Fitting a minibinder to a Burkholderia AAA+ ATPase domain

How can a binder cover exposed hydrocarbon while satisfying the polar groups right beside it? That was the chemical problem at this site on an AAA+ ATPase domain-containing protein from Burkholderia, where leucine, valine and aromatic side chains lay among charges and loop backbone. Every structure and outcome here was computed, and none was measured.

The target: MSTNVRASGKDPLTYLATIGCASRTEVTRLPDSEFSVRASLIHYDRFCGAIRKIATTHRRWRAMRGPRGLFLCGHTGTGKSSILKFYASKFENFETVDGPVIPVVYVVTPSRPTIKNLAQAILTALGDKVPKRSAQEKTDHVAELLVMCRVELLIIDEFQHFVDSGHLAEAKLTADWLKNLMEETKVAVVVSGLPQSIGILKSNPQLTRRFSAHHELCRFDWKVAADRREFAGVLKHMHGQLPLPCPSLHAREIITRMYAASAGVIDYVAKVIDGAVSLAFEHNKQQLSLPLFEQAFAEEVWSTVPPKLNPFNPSAELRDLVGTDEPFWYLRQDVEDVVVRG

The starting binder, 91 residues long: SDKELIKEAIKKLEELLKRLEDPNADVEEVADEAYEIMEDLMKKAGQVREAIGPLVMRKPKIKEEIREHDGQELLQFIIKMVIGILEFMLS

A model of the two together, with the target as the first chain:
């Protein structure tokens, strides 16, 4: 009862529900040795929007206790796991006389999932590593600990592993298992993964109702004018955070090269920029430059990149790097483009 | 359009689900037809490839599971799952 009443401004949920509203104030820059554009990722509309959606589900659970769900989806490389880990990191676990309190639990679905090993992953996250229990015993213990540790939100990442493993009898049982767990514990659940994850949730009418809230975390699509403008704005913001002089990151040429280097996935943009900054400091450079971005792309994104295909090579032909042996092969959506490139 | 192709595939899959209401339905025949629908859709609508491709790539394993388990109920689950995925892609 008393643990459910939070009125102070120290509540991380208040911060997370309004994230992105304070991003315009720059107080101090990070020290050069600690620099990462990733520290500012939470200020970008797409990431903040996903975080606020999770916070909305979480806040509604606190307002009226009952099983609630959110399905967060996006393709590989869109930063789903980073957002989920960031969200969970804002809630501290603490001890009471009645045991540990663990408000947010983050788990990853095992690659060859069963109810047993998913339940064990949850138990392990709650501090219980007892190895020799049946699936039913683990399920009963998960339900008990979720209640005893006062868990508010359970985040299950990479849920597509149940579909992708081809073990669909287990996927069927997992849908019933999740339904029953939510009924018994009244915990809020975020299910995250690739789009096919939704199939398990929609196979059961009760889960369908509980996971009617969806959020898709998309990469920037160069074919959409609004996405191009948003991508340029992100680069402009990142430019303002850099610890060294740099040609304008939102200049048309640099935007185009950065898009080719990232496929519009902000995490890859961050890898290239952070890599270039690290290289500049390692080699005592006084500014960032295309050669540093070229080297960073090779080191962070595509270690075997042919020079003609490195987006920061001045002579490169800029195109989508979605070929069979290329870094963004999994984002290919046009079969005809693949054949032509063959 | 891809949306029209997806809607057509959903309709065909729903018809298969109705056939599975018959306890005497030929489960293997319905499974083969479901895979034909999925494979055809993947050829024609690239955006579904990532979402249903894993199911198609694991066809032999999944068909074995159907034979080893309560195959009619499992196939119903699989078809509902695919419909759910395709409906999500339309939204």
């Amino acid at each position: 009862m008393s643990t459910n009443v939070r009125a102070s401004g120290k509540d991380p949920l208040t911060y997370l529900a309004t994230i992105g509203c304070a991003s315009r104030t720059e107080v101090t820059r990070l020290p050069d040795s600690e620099f990462s554009v990733r520290a500012s990722l939470i200020h970008y509309d797409r990431f903040c929007g996903a975080i606020r959606k999770i916070a909305t589900t979480h806040r509604r659970w606190r307002a009226m206790r009952g099983p609630r769900g959110l399905f967060l989806c996006g393709h590989t490389g869109t930063g789903k796991s980073s957002i989920l880990k960031f969200y969970a990191s804002k809630f501290e676990n603490f001890e009471t006389v009645d045991g540990p309190v663990i408000p947010v639990v983050y788990v990853v679905t095992p690659s060859r999932p069963t109810i047993k090993n998913l339940a064990q992953a949850i138990l392990t996250a709650l501090g219980d590593k007892v190895p020799k229990r049946s699936a039913q015993e683990k399920t009963d213990h998960v339900a008990e600990l979720l209640v005893m540790c006062r868990v508010e939100l359970l985040i299950i990442d990479e849920f597509q592993h149940f579909v992708d493993s081809g073990h669909l009898a287990e996927a069927k049982l997992t849908a019933d298992w999740l339904k029953n767990l939510m009924e018994e514990t009244k915990v809020a659940v975020v299910v995250s993964g690739l789009p096919q994850s939704i199939g398990i949730l929609k196979s059961n009418p009760q889960l369908t109702r509980r996971f009617s809230a969806h959020h898709e975390l998309c990469r920037f699509d160069w074919k959409v004018a609004a996405d191009r403008r948003e991508f340029a704005g992100v680069l402009k913001h990142m430019h303002g955070q850099l610890p060294l002089p740099c040609p304008s990151l939102h200049a048309r040429e640099i935007i185009t090269r950065m898009y080719a280097a990232s496929a519009g996935v902000i995490d890859y943009v961050a890898k290239v920029i952070d890599g270039a900054v690290s290289l500049a400091f390692e080699h005592n450079k006084q500014q960032l430059s295309l050669p540093l971005f070229e080297q960073a792309f090779a080191e962070e994104v595509w270690s075997t990149v042919p020079p003609k295909l490195n987006p920061f090579n001045p002579s490169a032909e800029l195109r989508d790097l979605v070929g069979t042996d290329e870094p963004f092969w999994y984002l290919r959506q046009d079969v005809e483009d693949v054949v032509v490139r063959g | 359009s891809d949306k029209e192709l997806i809607k057509e595939a959903i309709k065909k899959l729903e018809e298969l689900l109705k056939r599975l209401e018959d306890p005497n339905a030929d489960v293997e025949e319905v499974a083969d037809e479901a895979y034909e629908i999925m494979e055809d859709l993947m050829k024609k609508a690239g955006q579904v490839r990532e979402a249903i491709g894993p199911l198609v790539m694991r066809k032999p394993k999944i068909k074995e599971e159907i034979r080893e388990h309560d195959g009619q109920e499992l196939l119903q689950f699989i078809i509902k799952m695919v419909i759910g995925i395709l409906e999500f892609m339309l939204s």

The binder faced the site with helices 3 and 4. All replacements were in the binder, and each mutant was compared with the parent sequence, meaning the best design up to that point.

1. R49->Y replaced a helix 3 arginine that had no steady contact with the target. Against the parent sequence, predicted binding was equivalent. Tyrosine found no lasting partner either, which probably explained the indifference.

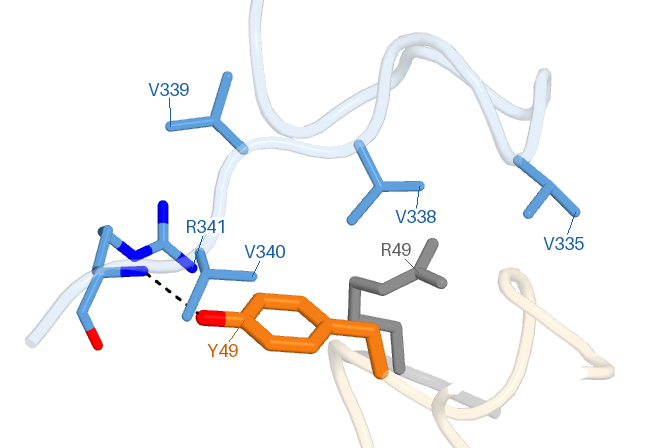
R49->Y near target V335 and V338 to R341, with the old side chain gray, the new one orange and target residues blue. Here and below, any dashes link polar atoms that lie close in one sampled model; the description keeps to bonds found in a majority of the models.

2. R58->G/F77->I changed both helices. R58 had hydrogen-bonded to the target's D164 backbone and lain against D164 and S165, while F77 had covered target A171, K172 and S203. Scoring placed this mutant far below the parent sequence in predicted binding. No reliable docked arrangement emerged. Losing either the hydrogen bond or the broad ring could have contributed.

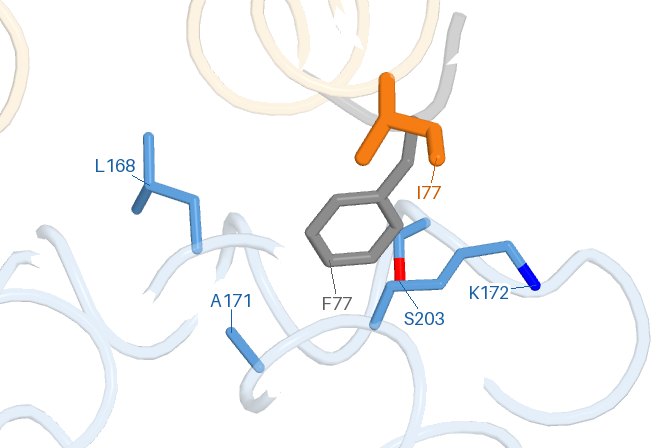
F77->I with target L168, A171, K172 and S203.

3. M81->Y replaced a helix 4 methionine resting on target L168 and G199. If it were made, binding would probably be compromised. Tyrosine reached target V163, G199 and I200 but left L168. Binder R58 gained a hydrogen bond to the V163 backbone, while L55 lost its contact with V163. The rigid ring seemingly fitted less well than a flexible chain.

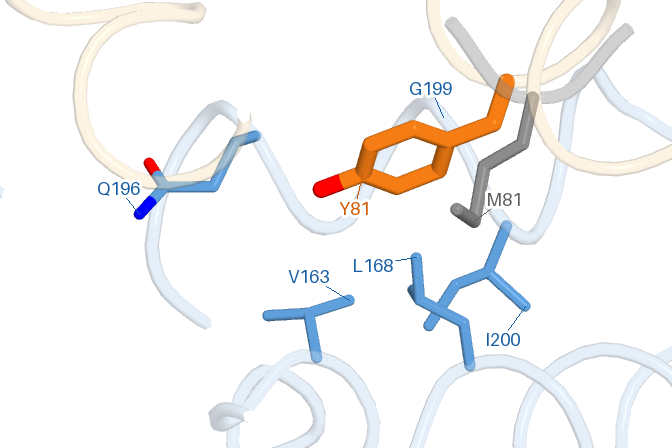
M81->Y with target V163, L168, G199 and I200.

4. H69->Y/E73->N altered a loop histidine lying on target A169 and a helix 4 glutamate grazing target K172. Computed binding came out about equal to the parent's. The new residues kept the same modest contacts, suggesting a tolerant edge of the interface.

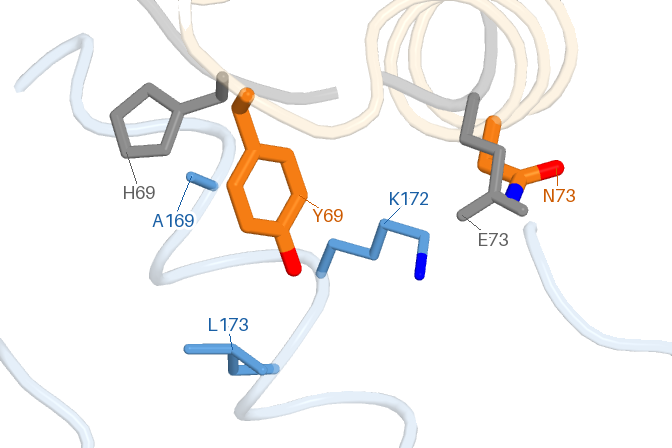
H69->Y/E73->N with target A169, K172 and L173.

5. K61->R exchanged a helix 3 lysine that hydrogen-bonded to the target's S165 backbone and touched G166. In the model, it appeared to leave binding unaffected. Arginine lay against target H167 and hydrogen-bonded to it, apparently trading one polar contact for another of similar worth.

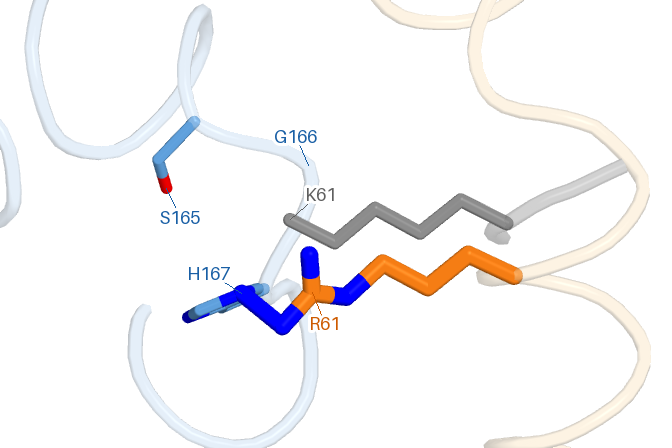
K61->R with target S165, G166 and H167.

6. Q47->L/E50->Y came in helix 3, where Q47 had no steady partner and E50 hydrogen-bonded to target H75. Predicted binding was comparable to that of the parent sequence. Leucine brushed target R332, and tyrosine settled against target H75 and P195. The added packing may only have offset the lost hydrogen bond.

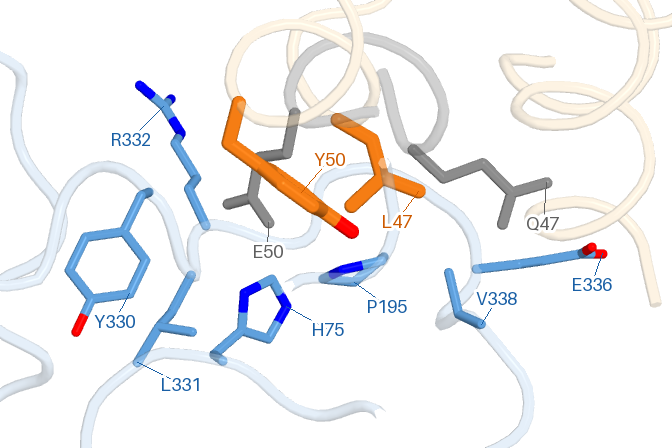
Q47->L/E50->Y with target H75, P195, Y330 and R332.

7. E65->Q replaced a helix 3 glutamate that touched target H167 and hydrogen-bonded to the backbone of L168 and A169. The prediction placed it above the parent sequence. Glutamine kept both backbone bonds and added one to target G166. An amide can donate as well as accept hydrogen bonds, and is cheaper to bury than a charge, which plausibly suited this backbone. This mutant became the parent sequence.

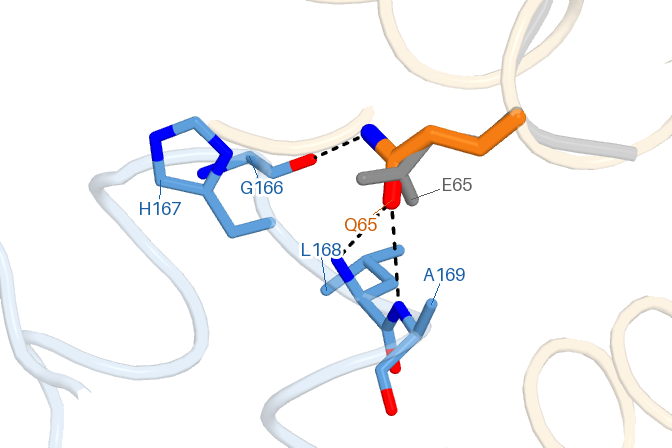
E65->Q with target G166, H167, L168 and A169.

8. R58->G/F88->V removed the arginine bonded to the target's D164 backbone and a helix 4 ring nestled among target F71, C73, I198 and H214. With both made, binding would probably be weakened. Glycine held no steady contact, and valine reached only I198. Either loss might have been responsible, as might glycine's poor helix-forming tendency.

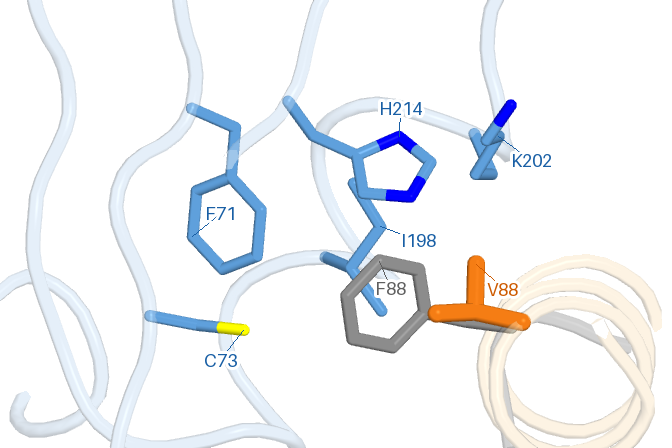
F88->V with target F71, C73, I198 and H214.

9. I62->H/M81->Y changed two residues that lay against target L168, from helices 3 and 4 respectively. Modelled binding came out far weaker than the parent's. Histidine still touched L168 and bonded to the target's G166 backbone, and tyrosine again met V163, G199 and I200. However, the binder shifted, and its E50, P54 and L55 lost contacts with target H75, D164 and V163. M81->Y alone had cost less in an earlier parent, so a polar ring beside L168 may have compounded the damage.

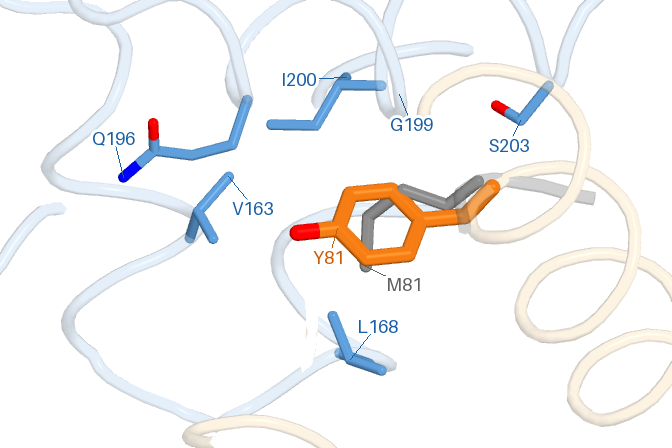
M81->Y with target V163, L168, G199, I200 and S203.

10. F77->Q replaced only the helix 4 ring covering target A171, K172 and S203. It appeared to impair modelled binding severely. As in mutant 2, the binder could not be placed with confidence. Both results suggested that this patch needed a broad nonpolar face, which neither glutamine nor isoleucine supplied.

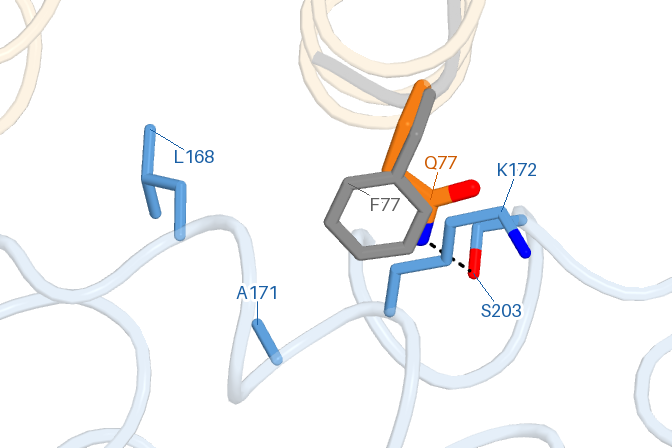
F77->Q with target L168, A171, K172 and S203.

11. P54->Y replaced a helix 3 proline resting on target D164. Against the parent sequence, predicted binding was weaker. Tyrosine also rested on D164, but binder R58 no longer packed against target S165. The bulkier ring may have disturbed that close fit, though the contacts offered only a partial explanation.

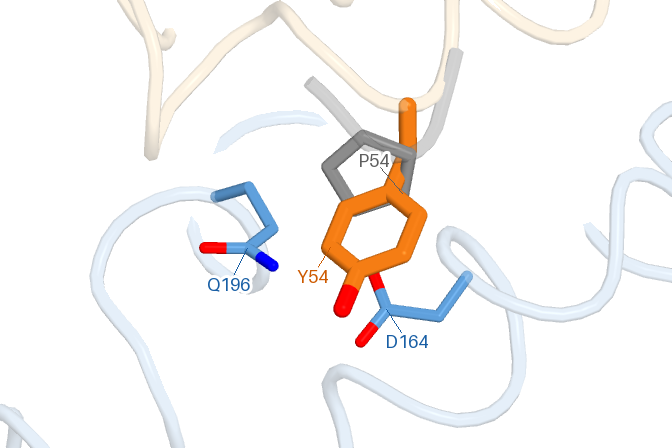
P54->Y with target D164 and Q196.

12. G84->E/S91->H changed a helix 4 glycine that skimmed target I198 and K202, and the terminal serine, which had no steady contact. Scoring put predicted binding level with the parent's. Glutamate lay against K202 and histidine brushed target E216. Binder E50 picked up target T76 and L194, while binder D2 came near the like-charged target D334. These peripheral changes seemed to add up to little.

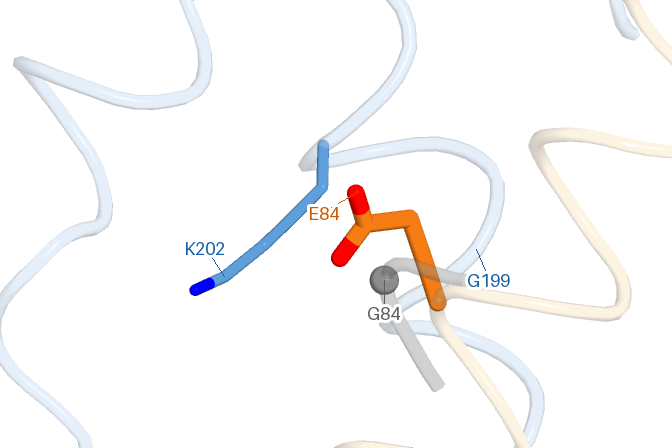
G84->E with target G199 and K202.

13. L55->M/I78->M altered a helix 3 leucine touching target V163 and L168 and a helix 4 isoleucine touching L168. If both were made, binding would probably be about unchanged. M55 kept only V163, and M78 kept L168. Binder Q65 lost its bond to target A169, and M81 lost L168. Keeping both positions hydrophobic perhaps sufficed, although the contacts did not explain why those losses cost so little.

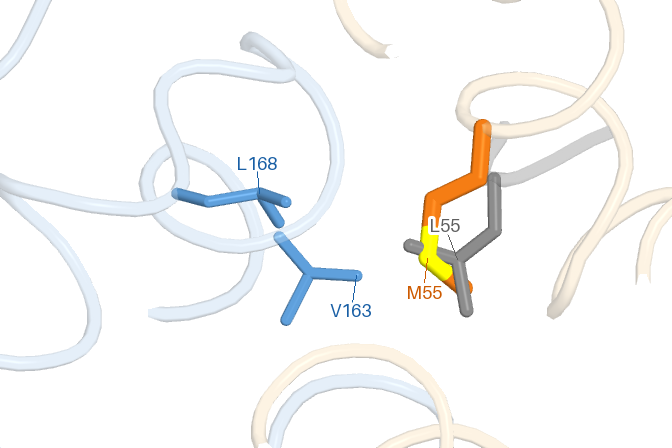
L55->M with target V163 and L168.

14. M81->N returned to the methionine spanning target L168 and G199. Computed binding came out far weaker than for the parent sequence. Asparagine reached only G199, and binder I85 lost its own contact there. Taken with the tyrosine result, this suggested a need for a long, pliable, nonpolar chain able to reach L168.

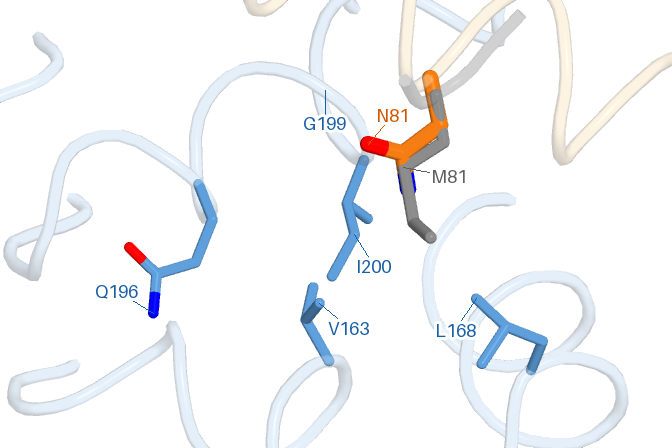
M81->N with target V163, L168, G199 and I200.

15. R58->K/G84->S changed the arginine bonded to the target's D164 backbone and the glycine skimming target I198 and K202. The pair appeared to leave modelled binding much as it was. Lysine lost the hydrogen bond but lay along D164 and S165, and serine touched K202. Elsewhere, binder R49 met target W329, and E50 bonded to target T76. Arginine's bond therefore seemed dispensable here, perhaps because a long side chain still covered the surface.

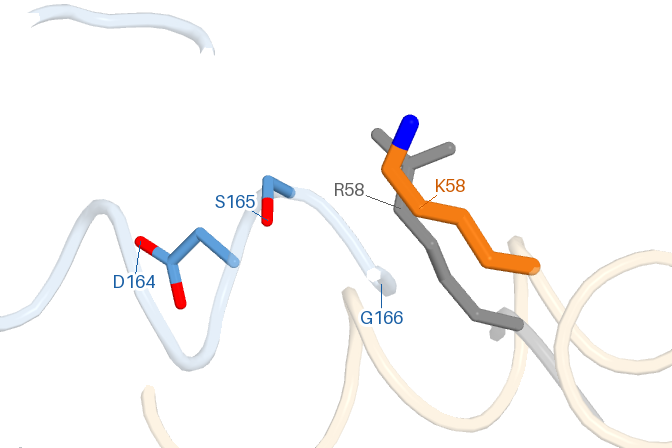
R58->K with target D164, S165 and G166.

16. Q47->S/E50->Y changed a glutamine now grazing target Q333 and the glutamate that bonded to and rested on target H75. Against the parent sequence, predicted binding was stronger. Serine only brushed target R332, but tyrosine lay among target H75, L194, W329 and Y330. Binder R58 gained a bond to the target's S165 backbone, while L74 lost target L168. Packing into this aromatic cluster was a plausible cause. Yet the same tyrosine had brought no gain in mutant 6, alongside L47 and E65, so it could not take sole credit. Both replacements were carried forward.

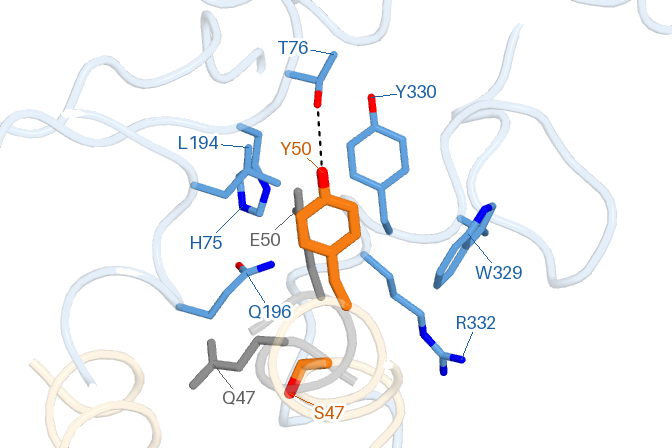
Q47->S/E50->Y with target H75, L194, W329, Y330 and R332.

17. F88->W enlarged the ring seated among target F71, C73, P195, I198 and H214. Scoring placed its predicted binding below that of the parent sequence. Tryptophan retained only P195 and I198. Like the smaller valine, it missed F71, C73 and H214, suggesting a pocket sized for phenylalanine.

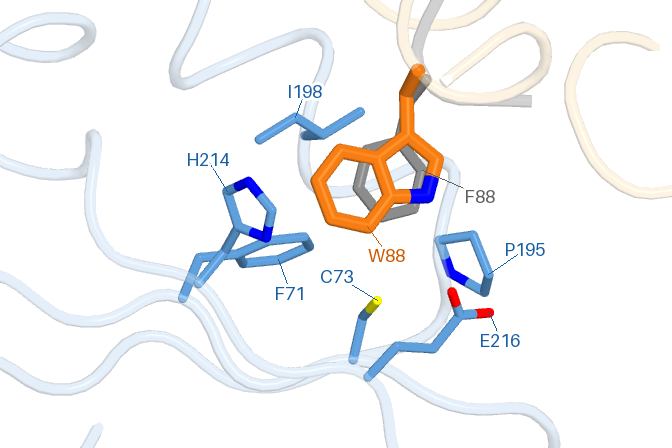
F88->W with target F71, C73, P195, I198 and H214.

The best design overall was mutant 16, carrying Q47->S/E50->Y/E65->Q. It was predicted to bind far better than the starting design, with a confidently modelled interface.

Its sequence: SDKELIKEAIKKLEELLKRLEDPNADVEEVADEAYEIMEDLMKKAGSVRYAIGPLVMRKPKIKEQIREHDGQELLQFIIKMVIGILEFMLS

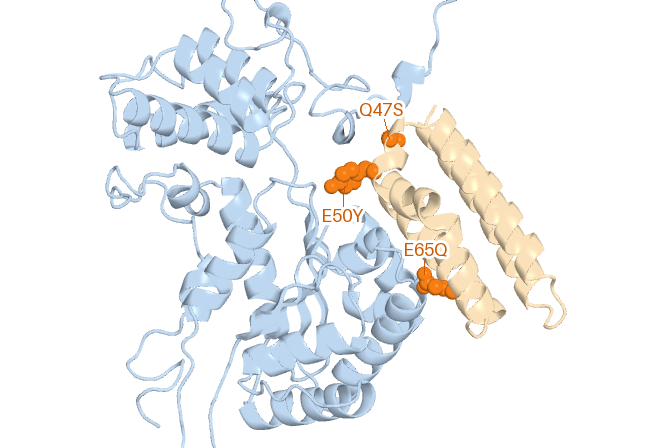
The final complex, with the target pale blue, the binder pale orange and side chains that differ from the start as orange spheres.

So what did this target want? On binder helix 4, the predictions favored phenylalanine at 77 over target A171, K172 and S203, flexible methionine at 81 between target L168 and G199, and phenylalanine at 88 against target F71, C73 and H214. Nonpolar chains at binder 55, 62 and 78 completed the cover around target L168.

On helix 3, they favored glutamine at 65 to pair with the target backbone from G166 to A169, compact proline at 54, and long basic side chains at 58 and 61. Tyrosine at 50, together with serine at 47, suited the target's aromatic cluster around H75, W329 and Y330. Binder positions 49, 69, 73, 84 and 91 tolerated the replacements tried.

The predictions argued against polar side chains at 77 and 81, and against bulkier rings at 54, 81 and 88. With less certainty, since these came only in pairs, they also disfavored glycine at 58, histidine at 62 and smaller branched chains at 77 and 88.